# Designing a minibinder against RecX

A phenylalanine in a loop of the Megasphaera regulatory protein RecX sits between patches of leucines and charged side chains, the surface addressed here by a two-helix, 65-residue minibinder. All structures and binding effects are computed estimates, untested by experiment.

Target sequence: MINKEVYGKALRYLQVRFLSEGELVQKLNRYGAVEGDIAAVINKLKQERFIDDQRLALAVAEQYMKKKQYGRLYIVHKLKRRYLPIPSILSSLNERDIACQLVKKKFLQDDVDKKKIARYLTNRGFSVSIISEILHEYLY

Starting binder: GKLEKLTKQARIGSDLTEMFGAIMVAIDDDNSKAYKGAKKGYKISLAIFRELLKLAVEQLEKEAQ

Computed backbone of the complex, before any changes:
């Protein structure tokens, strides 16, 4: 038997935005629902397809990938903060091409400050190996 | 019952929202007619989903009285 008060609260949270299972469990815990009632509500919401971590993770990852503004580490961080799995499509991200295009748009070629480029790419979640490749290419 | 009808309808809205979101991601040209149509479908289906959830919560509250 499902706790209708907990189920109603969960539906109110989902009315605001799509949530992961982990996000919703956290919100229901903060609300004060007991663990057994939370588990039953989560199972019901999964059956109703109102929560689906694989579907949400894919949607979030694809939105960031389409922007062509971020490295893989940035997107992984965004997914982990939301208790989401890392979808396999993220491995297809062309980080080198994205980083290269971002630097070409942002920085002048002559007397380019390597530390400034490295910090810019680090803040956007590109790996050290990608950053090193970009800096080597633009120096020569 | 009424609650189950509302949540079944909300599920359709949620599935449509996901479908339109996936279409928007697949279209490179954000200015295209196809993208704009998918974006409109996304907004409408999301609004319907949220309204049906609101009605479902209201129905739950009526049944608790």
């Amino acid at each position: 038997m499902i706790n209708k008060e907990v189920y109603g609260k969960a539906l109110r949270y989902l009315q605001v935005r799509f949530l992961s299972e982990g996000e919703l469990v956290q919100k229901l815990n903060r609300y004060g629902a007991v663990e057994g009632d939370i588990a039953a509500v989560i199972n019901k919401l999964k059956q109703e397809r109102f929560i689906d971590d694989q579907r949400l993770a894919l949607a979030v990852a694809e939105q960031y990938m389409k922007k062509k503004q971020y490295g893989r580490l940035y997107i992984v961080h965004k997914l982990k903060r939301r208790y989401l799995p890392i979808p396999s499509i993220l491995s297809s991200l062309n980080e080198r091409d994205i980083a290269c295009q971002l630097v070409k748009k942002k920085f002048l070629q002559d007397d380019v400050d390597k530390k400034k480029i490295a910090r810019y790419l680090t803040n956007r979640g590109f790996s050290v190996s990608i950053i090193s490749e970009i800096l080597h290419e633009y120096l020569y | 019952g009424k609650l189950e009808k509302l949540t079944k309808q909300a599920r359709i809205g949620s599935d449509l929202t996901e479908m339109f979101g996936a279409i928007m991601v697949a279209i490179d040209d954000d200015n295209s007619k196809a993208y704009k149509g998918a974006k409109k479908g996304y907004k409408i289906s999301l609004a319907i989903f949220r309204e049906l959830l609101k009605l479902a919560v209201e129905q739950l509250e009526k049944e608790a009285q």

Substitutions are always in the binder, and the partners they contact belong to RecX. Each mutant is built on and compared with the baseline, the best design so far.

## E61K

Problem: E61, in helix 2, forms a salt bridge with RecX's R12. Is E61K predicted to weaken or strengthen binding?

Solution: Neither; it holds steady, and the baseline stays. K61 puts a positive charge near R12, so this bridge apparently contributes little.

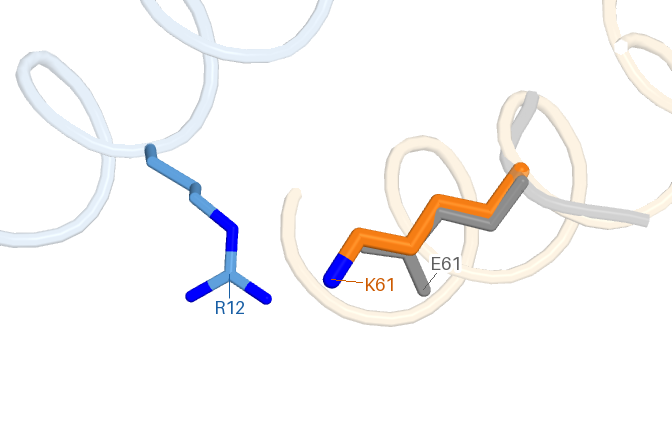
E61K beside RecX's R12, with the old side chain gray, the new one orange and target residues blue. In every panel, a dashed line is a polar contact in that particular model; a bond that most other predictions lack is treated as absent in the text.

## F49N/K54V/A56R

Problem: In helix 2, F49 packs against RecX's F18 and F50, while K54 grazes Q15 and A56 grazes L11. Should we expect F49N/K54V/A56R to leave binding intact or change it?

Solution: Change it, much for the worse. No reliable binding arrangement emerges. Losing the aromatic packing is a plausible cause, though the substitutions cannot be separated.

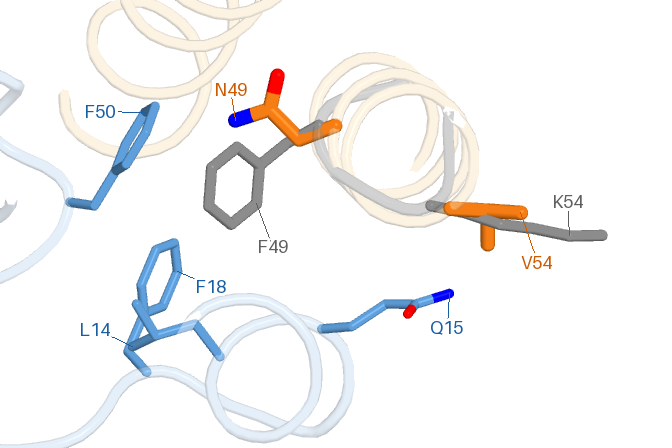
F49N and K54V, laid onto the baseline's pose, with RecX's L14, Q15, F18 and F50.

## L53Q

Problem: L53, in helix 2, rests against RecX's L14, Q15 and F50. How does L53Q change predicted affinity?

Solution: It lowers it sharply. The binder docks differently, and Q53 finds no lasting partner. A polar amide probably suits this largely greasy patch poorly.

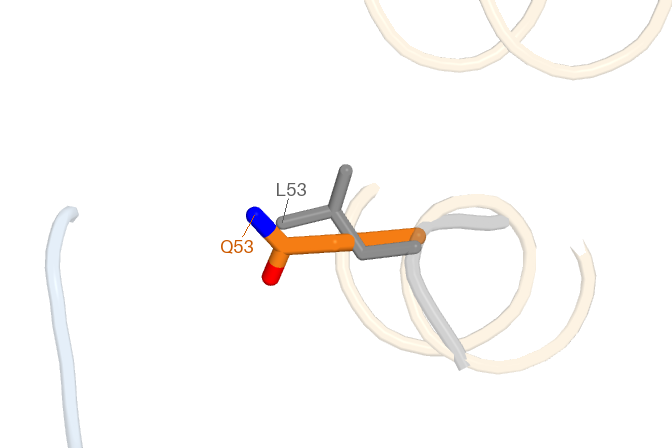
L53Q, with the old binder laid onto the new pose and no target residue near enough to draw.

## A10M/D30M/F49K

Problem: A10 in helix 1 touches RecX's F50, D30 in the loop pairs with K66, and F49 meets F18 and F50. Is A10M/D30M/F49K predicted to bind worse than the baseline?

Solution: Yes, far worse, with no dependable placement. Crowding at 10, a lost salt bridge or a charge among aromatic rings could each be responsible.

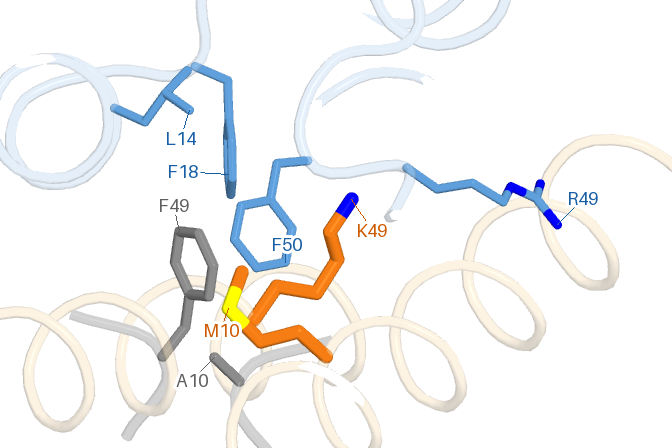
F49K and A10M with RecX's L14, F18, R49 and F50.

## A10S/E18R/V25I

Problem: In helix 1, A10 lies against RecX's F50, E18 against R55 and V25 against E62. Is A10S/E18R/V25I predicted to weaken or strengthen binding?

Solution: It weakens it greatly. S10 still touches F50, and I25 adds Q63 and K66. R18 reaches F18 and hydrogen-bonds to F50's backbone, but sits close to the like-charged R55, while the binder's D15 loses its bridge to R49. Repulsion may contribute, though no substitution is isolated.

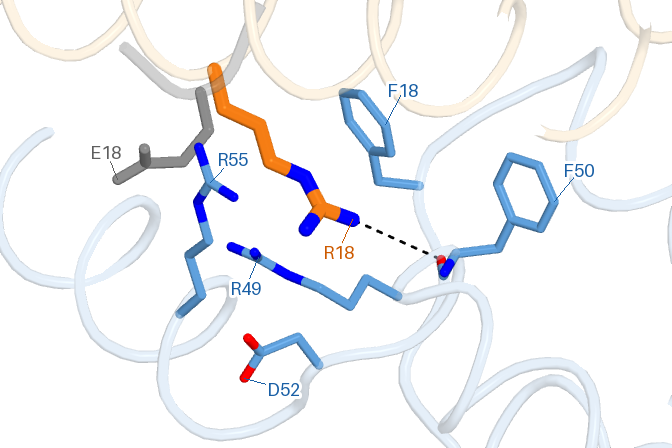
E18R with RecX's F18, R49, F50, D52 and R55.

## D28E/D30E/I48K

Problem: In the loop, D30 pairs with RecX's K66. Neither D28 nearby nor I48 in helix 2 has a steady partner. Should we expect D28E/D30E/I48K to leave binding intact or change it?

Solution: Change it, for the better; this becomes the baseline. E28 forms a salt bridge with K68, E30 keeps the one with K66, and K48 stays clear of RecX. Glutamate's longer reach may help, but the credit belongs to the set.

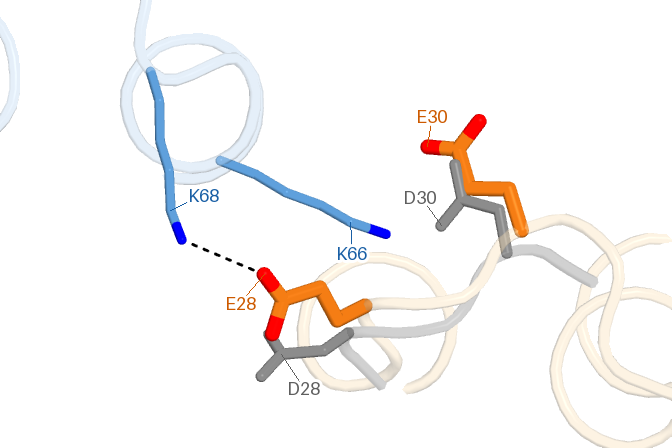
D30E and D28E with RecX's K66 and K68.

## R11Y

Problem: R11, in helix 1, lies along RecX's E48 and R49, despite sharing R49's charge. How does R11Y change predicted affinity?

Solution: It lowers it steeply, leaving the binder's position uncertain. A stiff ring may fit this charged loop less well than flexible arginine.

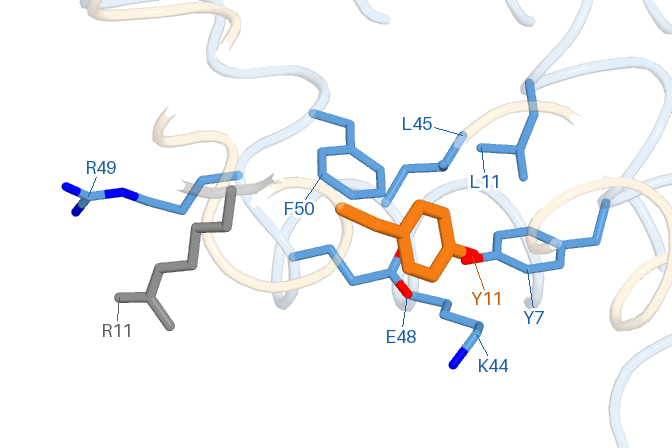
R11Y, laid onto the baseline's pose, with nearby RecX residues including E48, R49 and F50.

## L53N

Problem: L53 still nestles against RecX's L14, Q15 and F50. Is L53N predicted to bind worse than the baseline?

Solution: Yes, much worse, and no convincing complex forms. Together with L53Q, this suggests that the position needs a nonpolar side chain.

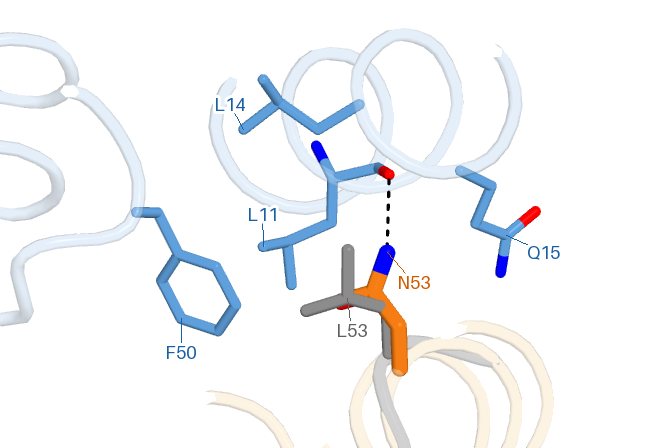
L53N with RecX's L11, L14, Q15 and F50.

## V25W/E28L/L46M

Problem: V25 touches RecX's E62, E28 pairs with K68, and L46 in helix 2 meets F18. Is V25W/E28L/L46M predicted to weaken or strengthen binding?

Solution: It weakens it. W25 spreads over E62, M65, K66 and I89, and M46 keeps F18, but L28 has no steady partner. The lost salt bridge or tryptophan's bulk may outweigh the added packing.

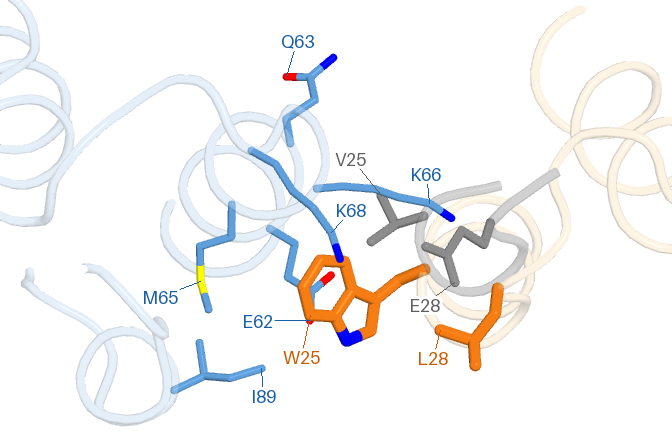
V25W and E28L with RecX's E62, Q63, M65, K66, K68 and I89.

## T7R/A10S/L60V

Problem: T7 and A10 in helix 1 both touch RecX's F50, and L60 in helix 2 lies against K4 and Y7. Should we expect T7R/A10S/L60V to leave binding intact or change it?

Solution: Change it, greatly for the worse. The binder has no trustworthy placement. Disturbed packing around F50 is one possible cause, and valine's shorter reach is another.

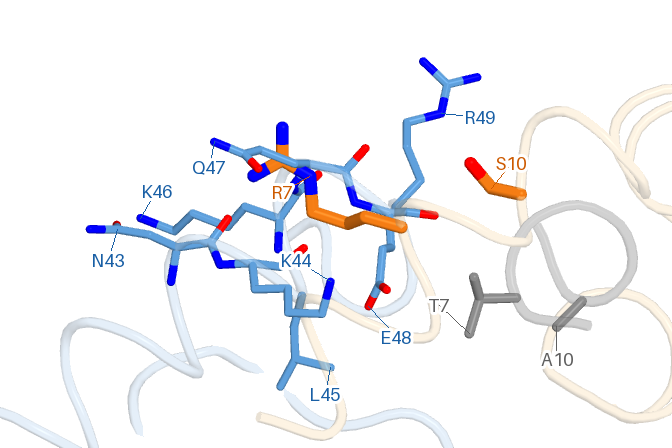
T7R and A10S, laid onto the baseline's pose, with RecX's N43 through R49.

## E18V/V25T/L60M

Problem: E18 rests on RecX's R55, V25 on E62, and L60 on K4 and Y7. How does E18V/V25T/L60M change predicted affinity?

Solution: It leaves it about the same, so the baseline stays. V18 keeps R55, T25 keeps E62 and adds a backbone hydrogen bond with K66, and M60 retains only Y7. The binder's S14 loses its hydrogen bond to R55. Gains and losses may cancel.

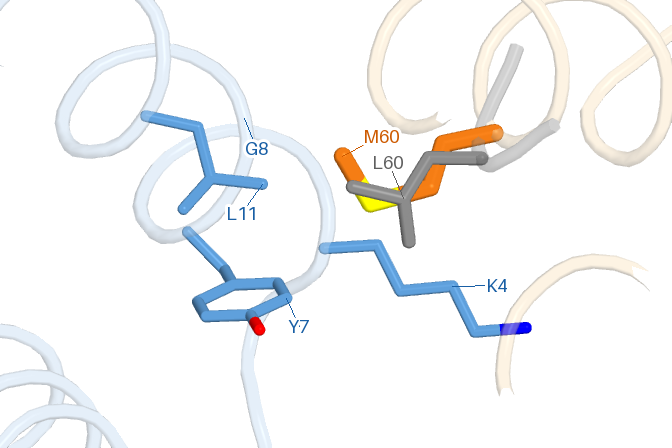
L60M with RecX's K4, Y7, G8 and L11.

## T7G

Problem: T7 packs against RecX's F50. Is T7G predicted to bind worse than the baseline?

Solution: Yes, far worse, with no reliable docking. Glycine offers F50 no side chain and may also loosen helix 1.

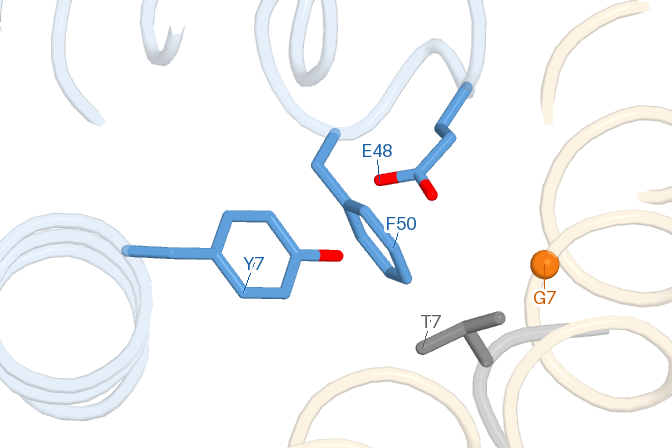
T7G with RecX's Y7, E48 and F50.

## S14M

Problem: S14, in helix 1, hydrogen-bonds to RecX's R55. Is S14M predicted to weaken or strengthen binding?

Solution: It strengthens it, giving a new baseline. M14 packs against both F18 and F50, and the binder's R11 gains contact with F50 and R49's backbone. Nonpolar contact with both rings seems to outweigh losing serine's hydrogen bond and the bridge from the binder's D15 to R55.

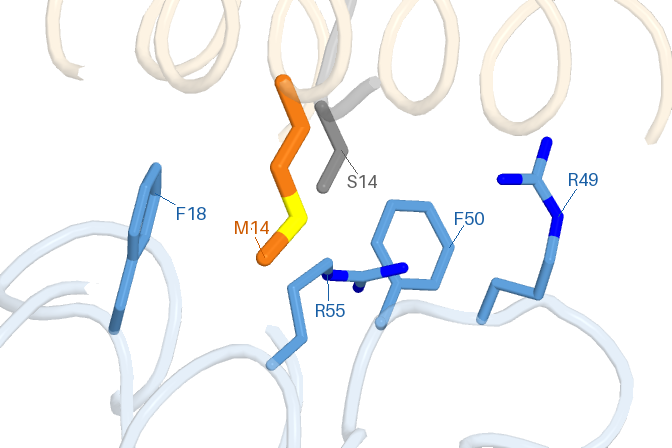
S14M with RecX's F18, R49, F50 and R55.

## L60M

Problem: L60 lies against RecX's K4 and Y7. Should we expect L60M alone to leave binding intact or change it?

Solution: Change it, for the worse. M60 keeps both partners and adds G8, so the contacts do not explain the decline. Its earlier neutral outcome came with other substitutions and a different baseline.

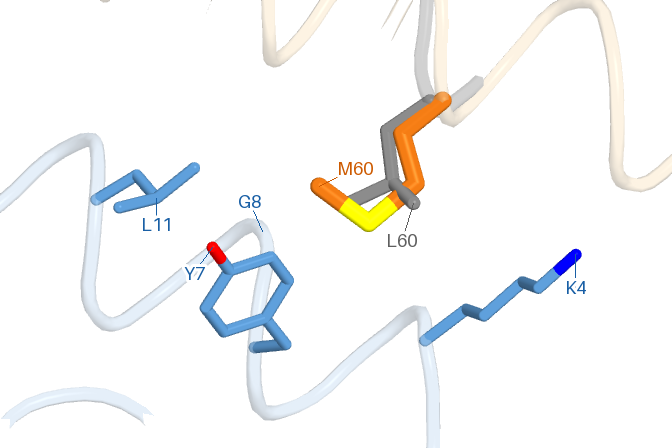
L60M with RecX's K4, Y7, G8 and L11.

## E18Y

Problem: E18 now both packs against RecX's R55 and forms a salt bridge with it. How does E18Y change predicted affinity?

Solution: It raises it, and the mutant becomes the baseline. Y18 covers F18, R55, L56 and A59, while the binder's D15 regains its bridge to R55. The broad ring probably supplies packing that glutamate cannot, with D15 taking over the charge pairing.

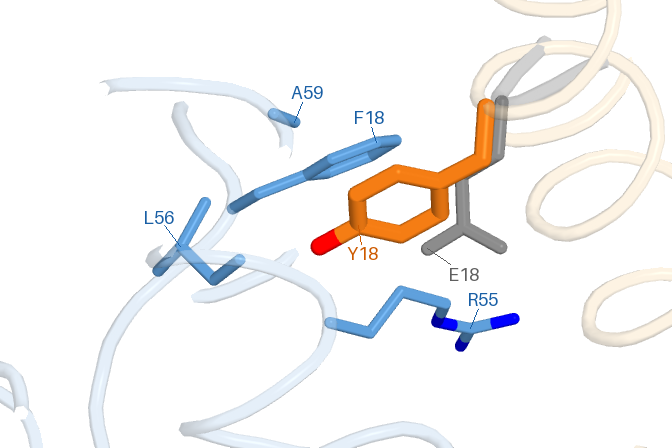
E18Y with RecX's F18, R55, L56 and A59.

## K54T

Problem: K54 only brushes RecX's Q15. Is K54T predicted to bind worse than the baseline?

Solution: No, it is about equivalent, and the baseline stays. T54 hydrogen-bonds to Q15, and the binder's F49 reaches L14. The new bond may merely replace one with water.

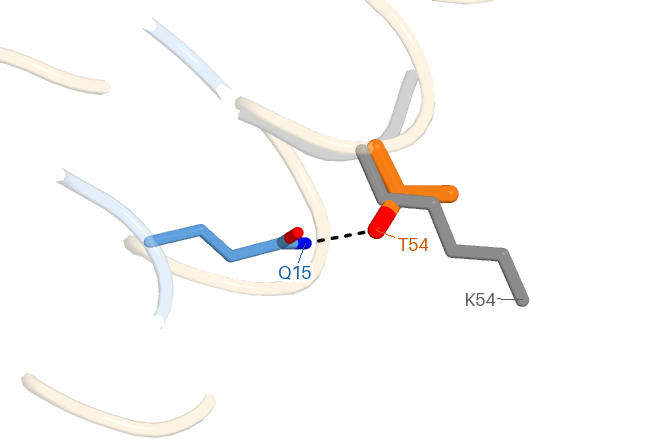
K54T with RecX's Q15.

## The resulting design

The best design carries S14M/E18Y/D28E/D30E/I48K. It is predicted to bind far better than the starting binder, with a confidently modeled interface.

Final binder: GKLEKLTKQARIGMDLTYMFGAIMVAIEDENSKAYKGAKKGYKISLAKFRELLKLAVEQLEKEAQ

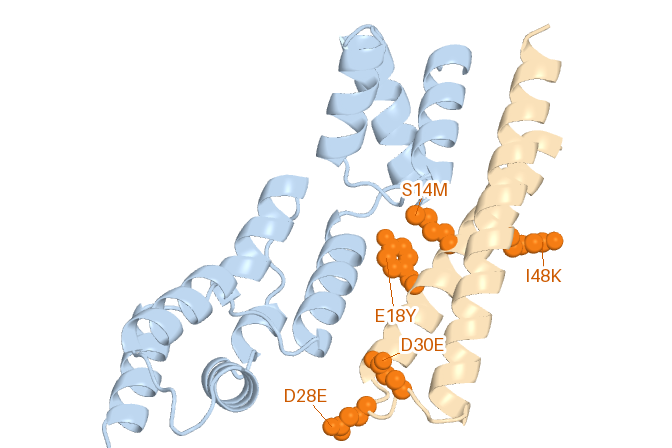
The whole final complex, with RecX pale blue, the binder pale orange and side chains that differ from the start as orange spheres.

## What RecX wants from a binder

The predictions favor close, mostly nonpolar packing around RecX's F18 and F50. Binder position 14 benefits from methionine touching both rings, and 18 from tyrosine extending across R55, L56 and A59. Keep leucine at 53, threonine at 7 and arginine at 11. The binder's aromatic F49 and small A10 also look worth keeping, though they are changed only in groups.

Farther out, the models favor leucine over methionine at 60 and an acidic loop facing RecX's K66 and K68. That loop evidence is less direct: the glutamates arrive together with I48K, and E28's bridge is absent from the final model. Positions 54 and 61 appear tolerant.

Avoid polar amides at 53, glycine at 7 and tyrosine at 11, and be wary of a positive charge at 18 beside RecX's R55. Extra contacts alone do not ensure better predicted binding; the clearest gains come from packing against the target's loop phenylalanines.